Q: The target is a phage tail assembly protein: MELLQTEFSFTLPKGYVDEAGTLHKQGTMRLATAADEITPLRDSRVQQNPAYLTVILLSRVVTSLGGLGMITPRVIEELYTSDFAYLQELYNRINQNGTNSVHAKCPKCEQPFELELESPGE

The starting design is a 78-residue minibinder: NRAHLTRRERREEREFRRKILEQYLARTERELAAAHRDVMARLKADPEASSAADQAAMKKYVRLKMESQDIRYKISQL

In silico complex, binder last:
């Protein structure tokens, strides 16, 4: 029997503190669909401010965060930068975006090697 | 583990990592700029931009943007 994992648990490095002062660190992220990646580009807010694309994308795919009833773009905007970067890295990893390494040459000996790109929050 | 490196060797390693990541970022950002122009042109021609080619262009742009942001973050942590 083959199982496709479509939802992934995570723990934020710092955590989100809501207006009541409650800390939320544990959550889940689902795999992105084509619609998740395409639909926000039709939104005028994203077209006017391309930086907002990531905020909307993450708010669509984070399916839970602690006891929050809803994961809105505002919740994503208010994350600490390390938590935001952690979620971006998780998104890329589970959707198989980009690379975890690049090929490089040592400047002193010119030997080739593979430079690993480290994930935040390890 | 970098525990055995001297202060000079740690500085040299960070400078090397930064240089490589900056070269990779520059390449990725050139591709991103081209992908952005392509997506904007497609949306101007057809606001629905629903063809398979349109959707492939949009997916490419999103993935390059996410990758570029990840590389920028990694550089900032050096």

How does it sit on the target?

A: All structures and binding effects here are model predictions, so experiments might show something different. The binder's first helix lies along the target's strands and loops, around Val102, Pro107 and Leu115. Its second helix rests against the target's helices, including Ile38, Leu41, Thr54 and Tyr91. The connecting loop reaches target Arg42.

Q: Does p.Ala49Leu raise, lower or preserve binding?

A: It lowers predicted binding. Ala49, in the binder's loop, only grazes target Arg42. The leucine variant cannot be placed reliably, so its contacts offer no explanation.

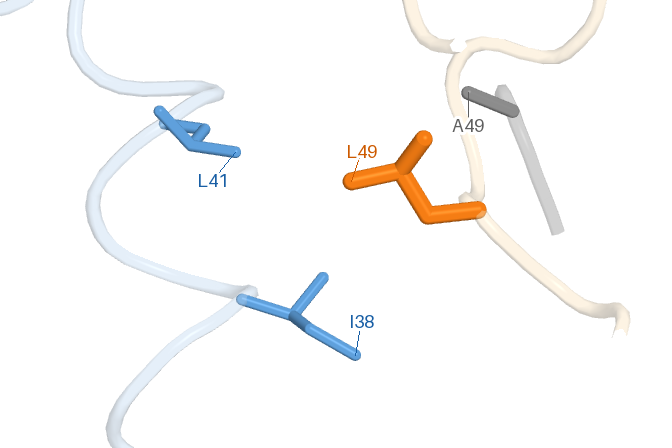
The p.Ala49Leu site, with the old side chain gray, the new one orange, and target Ile38 and Leu41 blue. Here and below, any dashes link polar atoms that lie close in one sampled model; some don't hold up in repeat predictions, and the text doesn't count them.

Q: What does p.Arg63Tyr do to the strength of the complex?

A: It is predicted to weaken it. Arg63, on the second helix, forms a salt bridge with target Glu37 and touches Asn97. Losing that charge pair may matter, though the variant's position is uncertain.

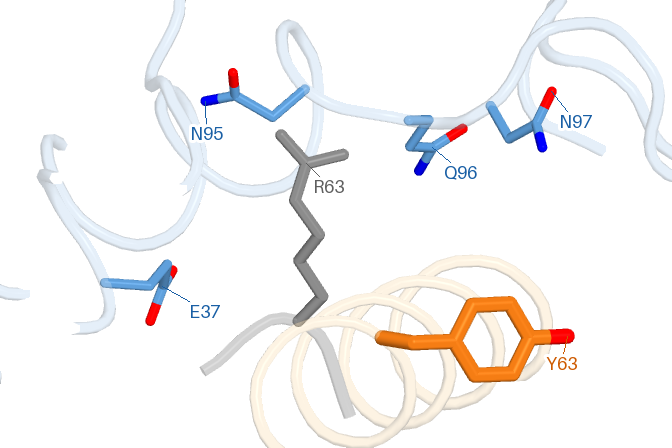
The p.Arg63Tyr site with target Glu37, Asn95, Gln96 and Asn97.

Q: Does p.Tyr61Ile reduce binding?

A: Yes, predicted binding falls sharply. Tyr61, on the second helix, rests against target Leu41. The shorter, branched isoleucine may not replace the ring, but no dependable arrangement emerges to confirm this.

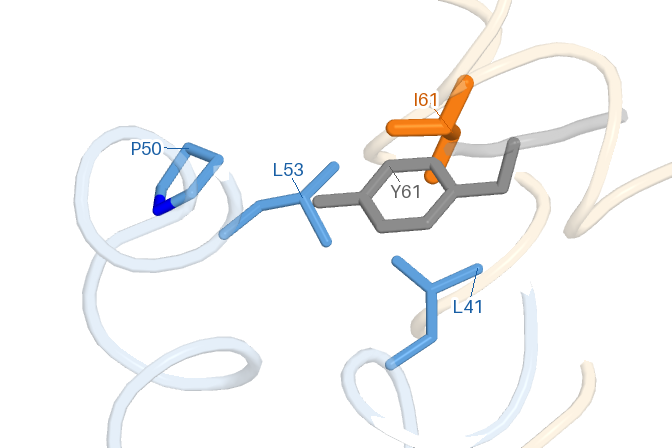
The p.Tyr61Ile site with target Leu41, Pro50 and Leu53.

Q: Is binding raised, lowered or preserved by p.Glu12Gln?

A: Preserved, in the prediction. The first helix loses its salt bridge to target Lys108, which suggests that this pairing contributes little.

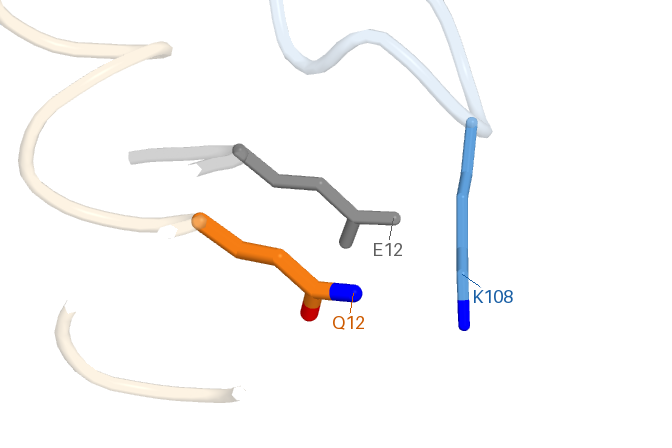
The p.Glu12Gln site with target Lys108.

Q: How does p.Met58Leu affect the strength of the complex?

A: It weakens the modelled complex. Met58, on the second helix, nestles against target Ile38 and Leu41. Flexible methionine may fit better than branched leucine, although the variant has no reliable placement.

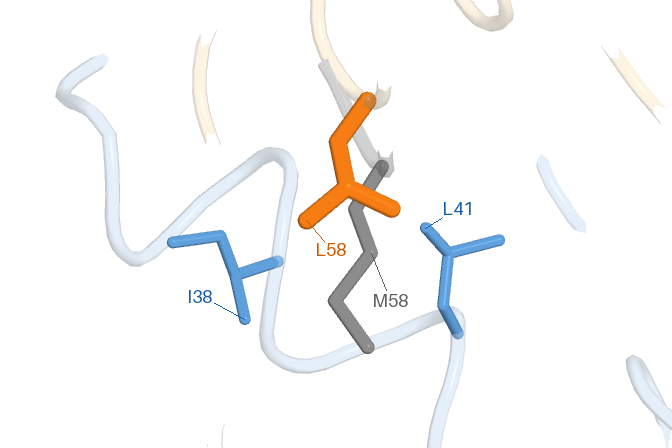
The p.Met58Leu site with target Ile38 and Leu41.

Q: Does p.Tyr24Val + p.Glu67Leu reduce binding?

A: No, predicted binding increases, and this variant becomes the parent. On the first helix, Tyr24 touches target Thr99 and Val102, whereas valine meets Val102 and Ala104. On the second, position 67 trades target Gly98 for Val102. Elsewhere, binder Gln23 gains a hydrogen bond to the backbone of target Lys105. Both new side chains plausibly suit the nonpolar patch around Val102, but neither mutation can be credited alone.

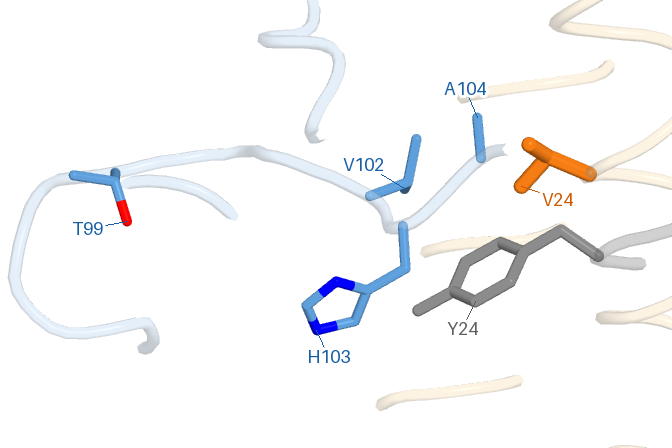
The p.Tyr24Val site with target Thr99, Val102, His103 and Ala104.

Q: Does p.Phe16Val raise, lower or preserve binding?

A: It preserves computed binding, and the parent stays. Phe16, on the first helix, contacts target Cys106 and Pro107. Valine keeps the proline contact, which may be enough.

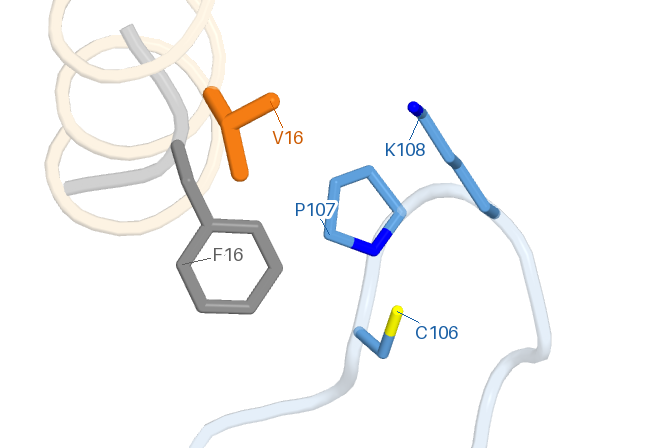
The p.Phe16Val site with target Cys106, Pro107 and Lys108.

Q: What does p.Arg2Glu do to the strength of the complex?

A: Nothing notable is predicted. Arg2, early in the first helix, only brushes target Glu118, and glutamate makes no lasting contact. The position seems too peripheral for its charge to matter.

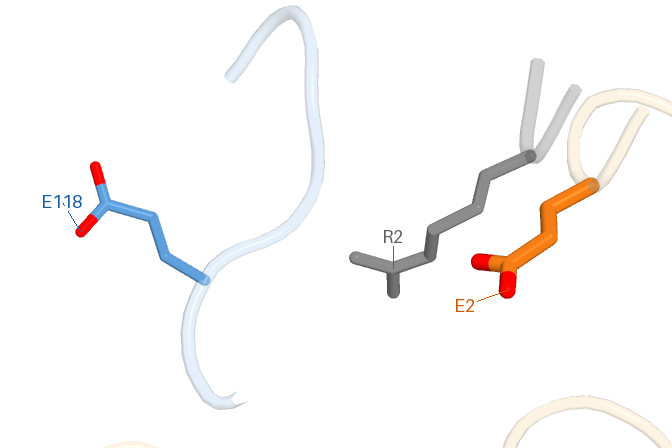
The p.Arg2Glu site with target Glu118.

Q: Does p.Asp70Ile reduce binding?

A: No, predicted binding increases greatly, and the mutation joins the parent. Asp70, on the second helix, hydrogen-bonds to target Asn100 but sits near the likewise negative Glu89. Isoleucine instead lies against target Gln88 and Glu89, probably replacing repulsion with useful packing. Binder Pro47 and Lys59 also gain hydrogen bonds to target Arg42 and Asn95, respectively.

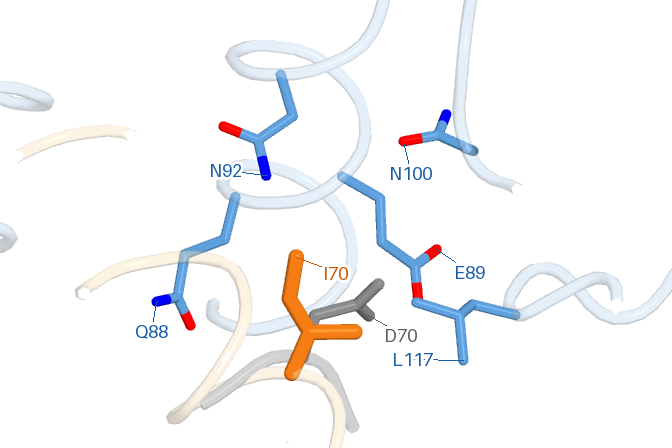
The p.Asp70Ile site with target Gln88, Glu89 and Asn100.

Q: Is binding raised, lowered or preserved by p.Arg17Met?

A: Preserved, as modelled, so the parent is unchanged. Arg17, on the first helix, only skims target Leu115, Glu116 and Leu117, and methionine finds no steady partner. There is apparently little to lose.

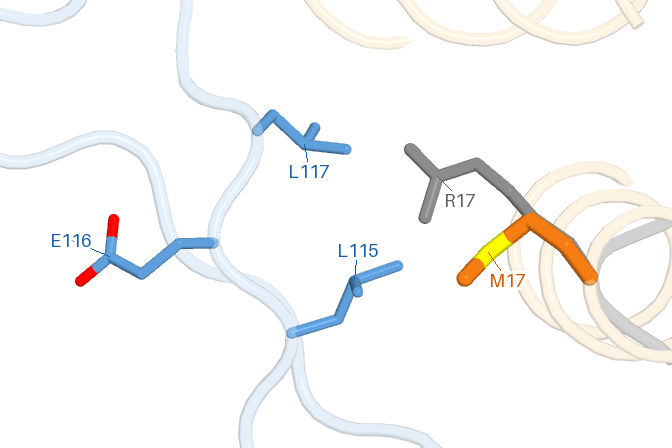
The p.Arg17Met site with target Leu115, Glu116 and Leu117.

Q: What does p.Ala49Leu do to the strength of the complex in this parent?

A: It strengthens the predicted complex and is carried forward. Here Ala49 hydrogen-bonds through its backbone to target Arg42, while leucine reaches the nonpolar target Ile38. Nearby, binder Met58 trades target Ile38 for Glu37. Since the same mutation hurts the starting design, its value probably depends on how the intervening mutations seat the loop.

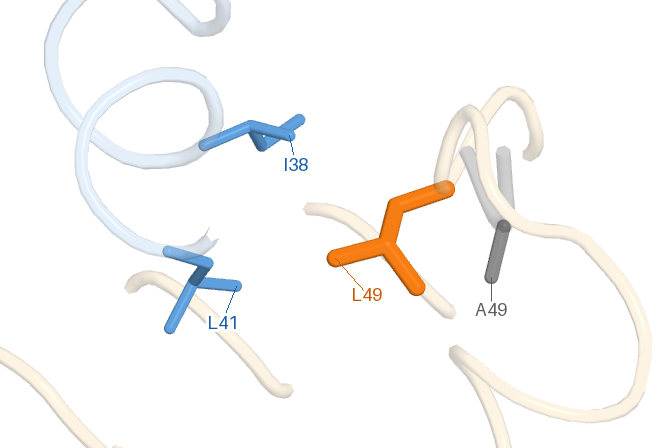
The p.Ala49Leu site with target Ile38 and Leu41.

Q: Does p.Ile20Leu + p.Gln23Asp raise, lower or preserve binding?

A: It preserves predicted binding, and neither mutation is kept. On the first helix, position 20 holds on to target Phe113 and exchanges Pro107 for Leu115. Position 23 loses its packing and hydrogen bond with target Lys105. The effects may be small or may cancel.

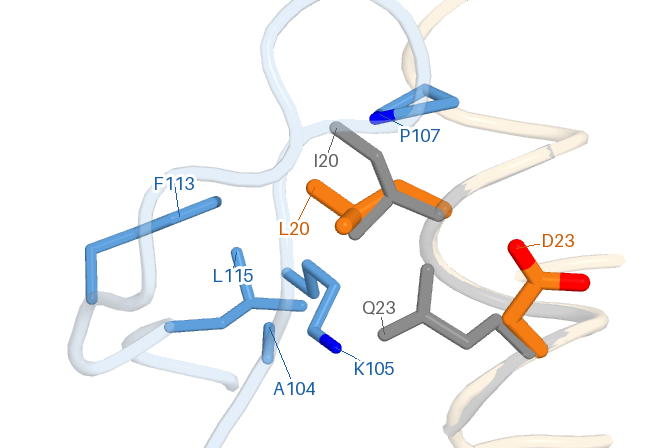
The p.Ile20Leu + p.Gln23Asp sites with target Lys105, Pro107, Phe113 and Leu115.

Q: How does p.Val62Asn affect the strength of the complex?

A: It is expected to weaken it. Val62, on the second helix, fits against target Glu37, Leu57 and Tyr91, while asparagine makes only glancing contact. A polar amide probably suits this largely nonpolar spot poorly.

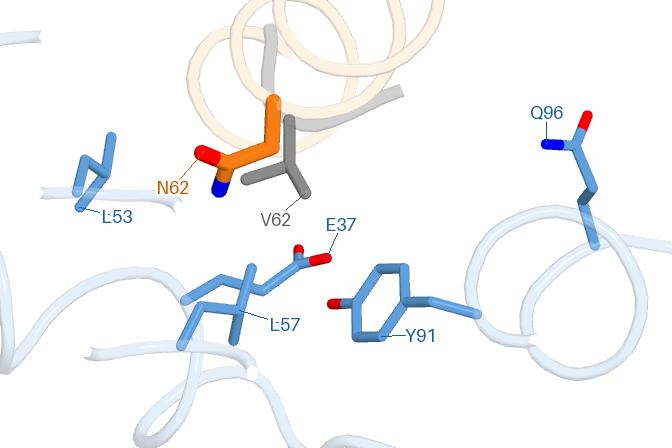
The p.Val62Asn site with target Glu37, Leu53, Leu57 and Tyr91.

Q: Does p.Tyr73Phe reduce binding?

A: No, predicted binding holds, and the parent keeps tyrosine. Either ring on the second helix covers target Thr81, Ser82 and Ala85, so the hydroxyl appears dispensable.

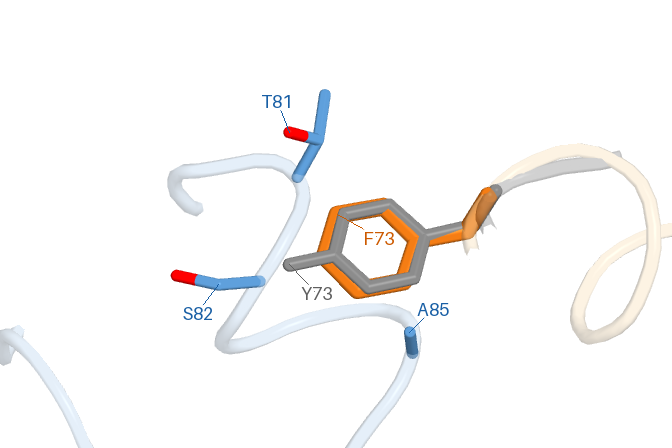
The p.Tyr73Phe site with target Thr81, Ser82 and Ala85.

Q: Is binding raised, lowered or preserved by p.Arg17Trp?

A: Computed binding is preserved, so arginine stays. Tryptophan settles against target Leu115, which arginine merely brushes, but the added contact brings no clear benefit.

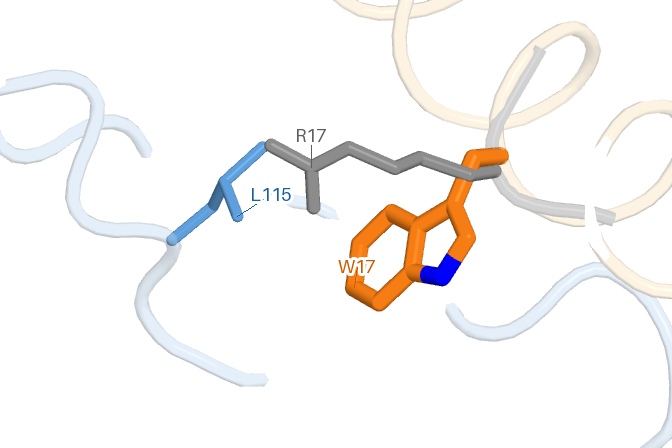
The p.Arg17Trp site with target Leu115.

Q: What does p.Arg17Tyr + p.Tyr73Glu do to the strength of the complex?

A: It weakens the modelled complex. Tyr17, like arginine, hardly reaches target Leu115. Glu73 retains contact with target Thr81, Ser82 and Ala85 and adds a hydrogen bond to Thr81. Because position 17 tolerates other mutations, swapping the ring at 73 for a charge is the likelier cause, though it is not tested alone.

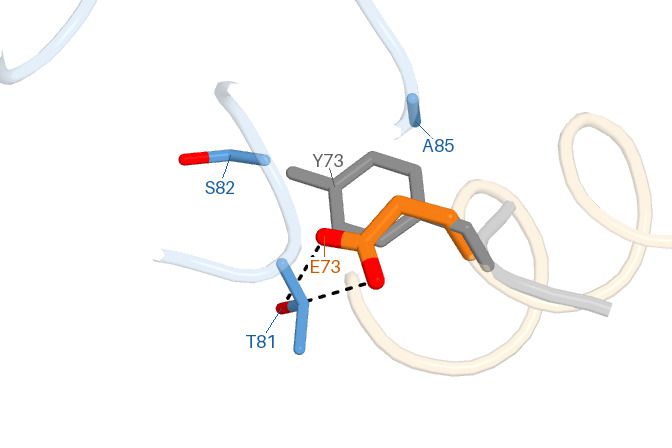
The p.Tyr73Glu site with target Thr81, Ser82 and Ala85.

Q: Does p.Leu49Gly reduce binding?

A: Yes, it reduces predicted binding. Glycine gives up most of the contact with target Ile38, and binder Glu48 loses its salt bridge to target Arg42. In this parent, leucine seems to anchor a loop that glycine may loosen.

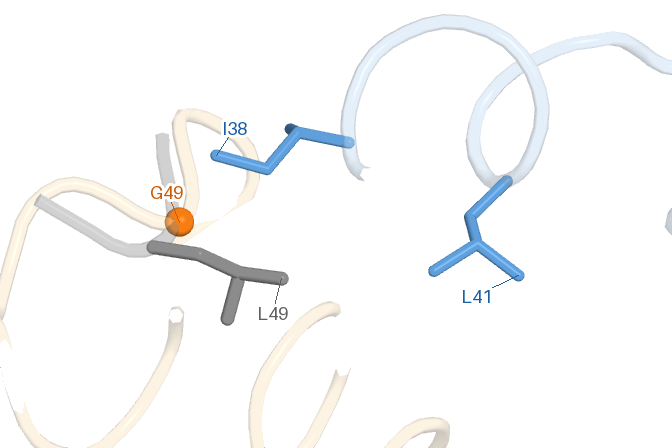
The p.Leu49Gly site with target Ile38 and Leu41.

Q: Does p.Arg27Glu + p.Met58Ala reduce binding?

A: Yes, computed binding drops. On the first helix, position 27 loses its hydrogen bond to the backbone of target His103. Met58 presses against target Glu37, Leu41 and Leu53, whereas alanine scarcely reaches that surface. Either loss could be responsible.

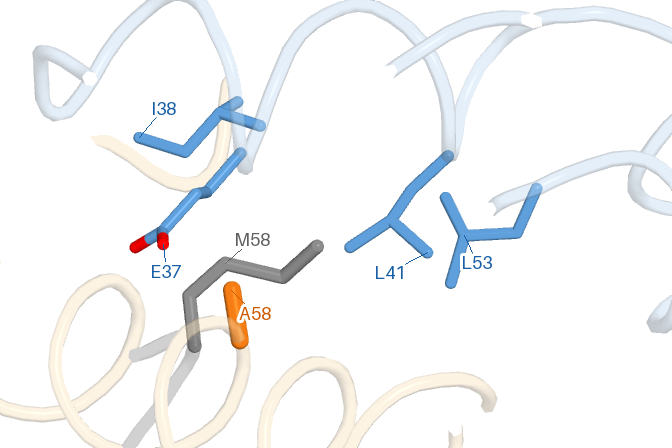
The p.Met58Ala site with target Glu37, Ile38, Leu41 and Leu53.

Q: Which variant ranks best overall?

A: The one carrying p.Tyr24Val + p.Ala49Leu + p.Glu67Leu + p.Asp70Ile. It has a confidently modelled interface and is predicted to bind far better than the starting design.

Its sequence is: NRAHLTRRERREEREFRRKILEQVLARTERELAAAHRDVMARLKADPELSSAADQAAMKKYVRLKMLSQIIRYKISQL

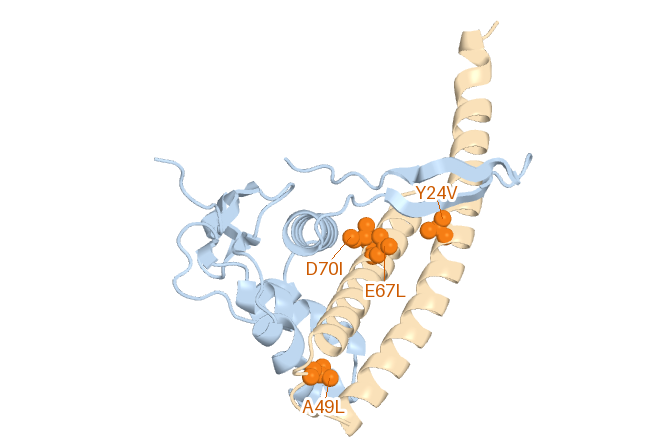
The whole final complex, with the target pale blue, the binder pale orange and the mutated side chains as orange spheres.

Q: What does this target want from a binder?

A: The predictions favor nonpolar packing along the binder's second helix: methionine at 58, tyrosine at 61, valine at 62, isoleucine at 70 and probably an aromatic ring at 73. Binder Met66 sits centrally against target Leu57 and Tyr91, though no variant tests it. Binder Val24 and Leu67 are favored as a pair around target Val102, and Leu49 against target Ile38 helps once that pair and Ile70 are present. Binder positions 2, 12, 16 and 17 tolerate the mutations tried.

The predictions argue against a negative charge beside target Glu89 and, in the binder, against a polar amide at 62, glycine at 49, leucine at 58, isoleucine at 61 or tyrosine in place of Arg63.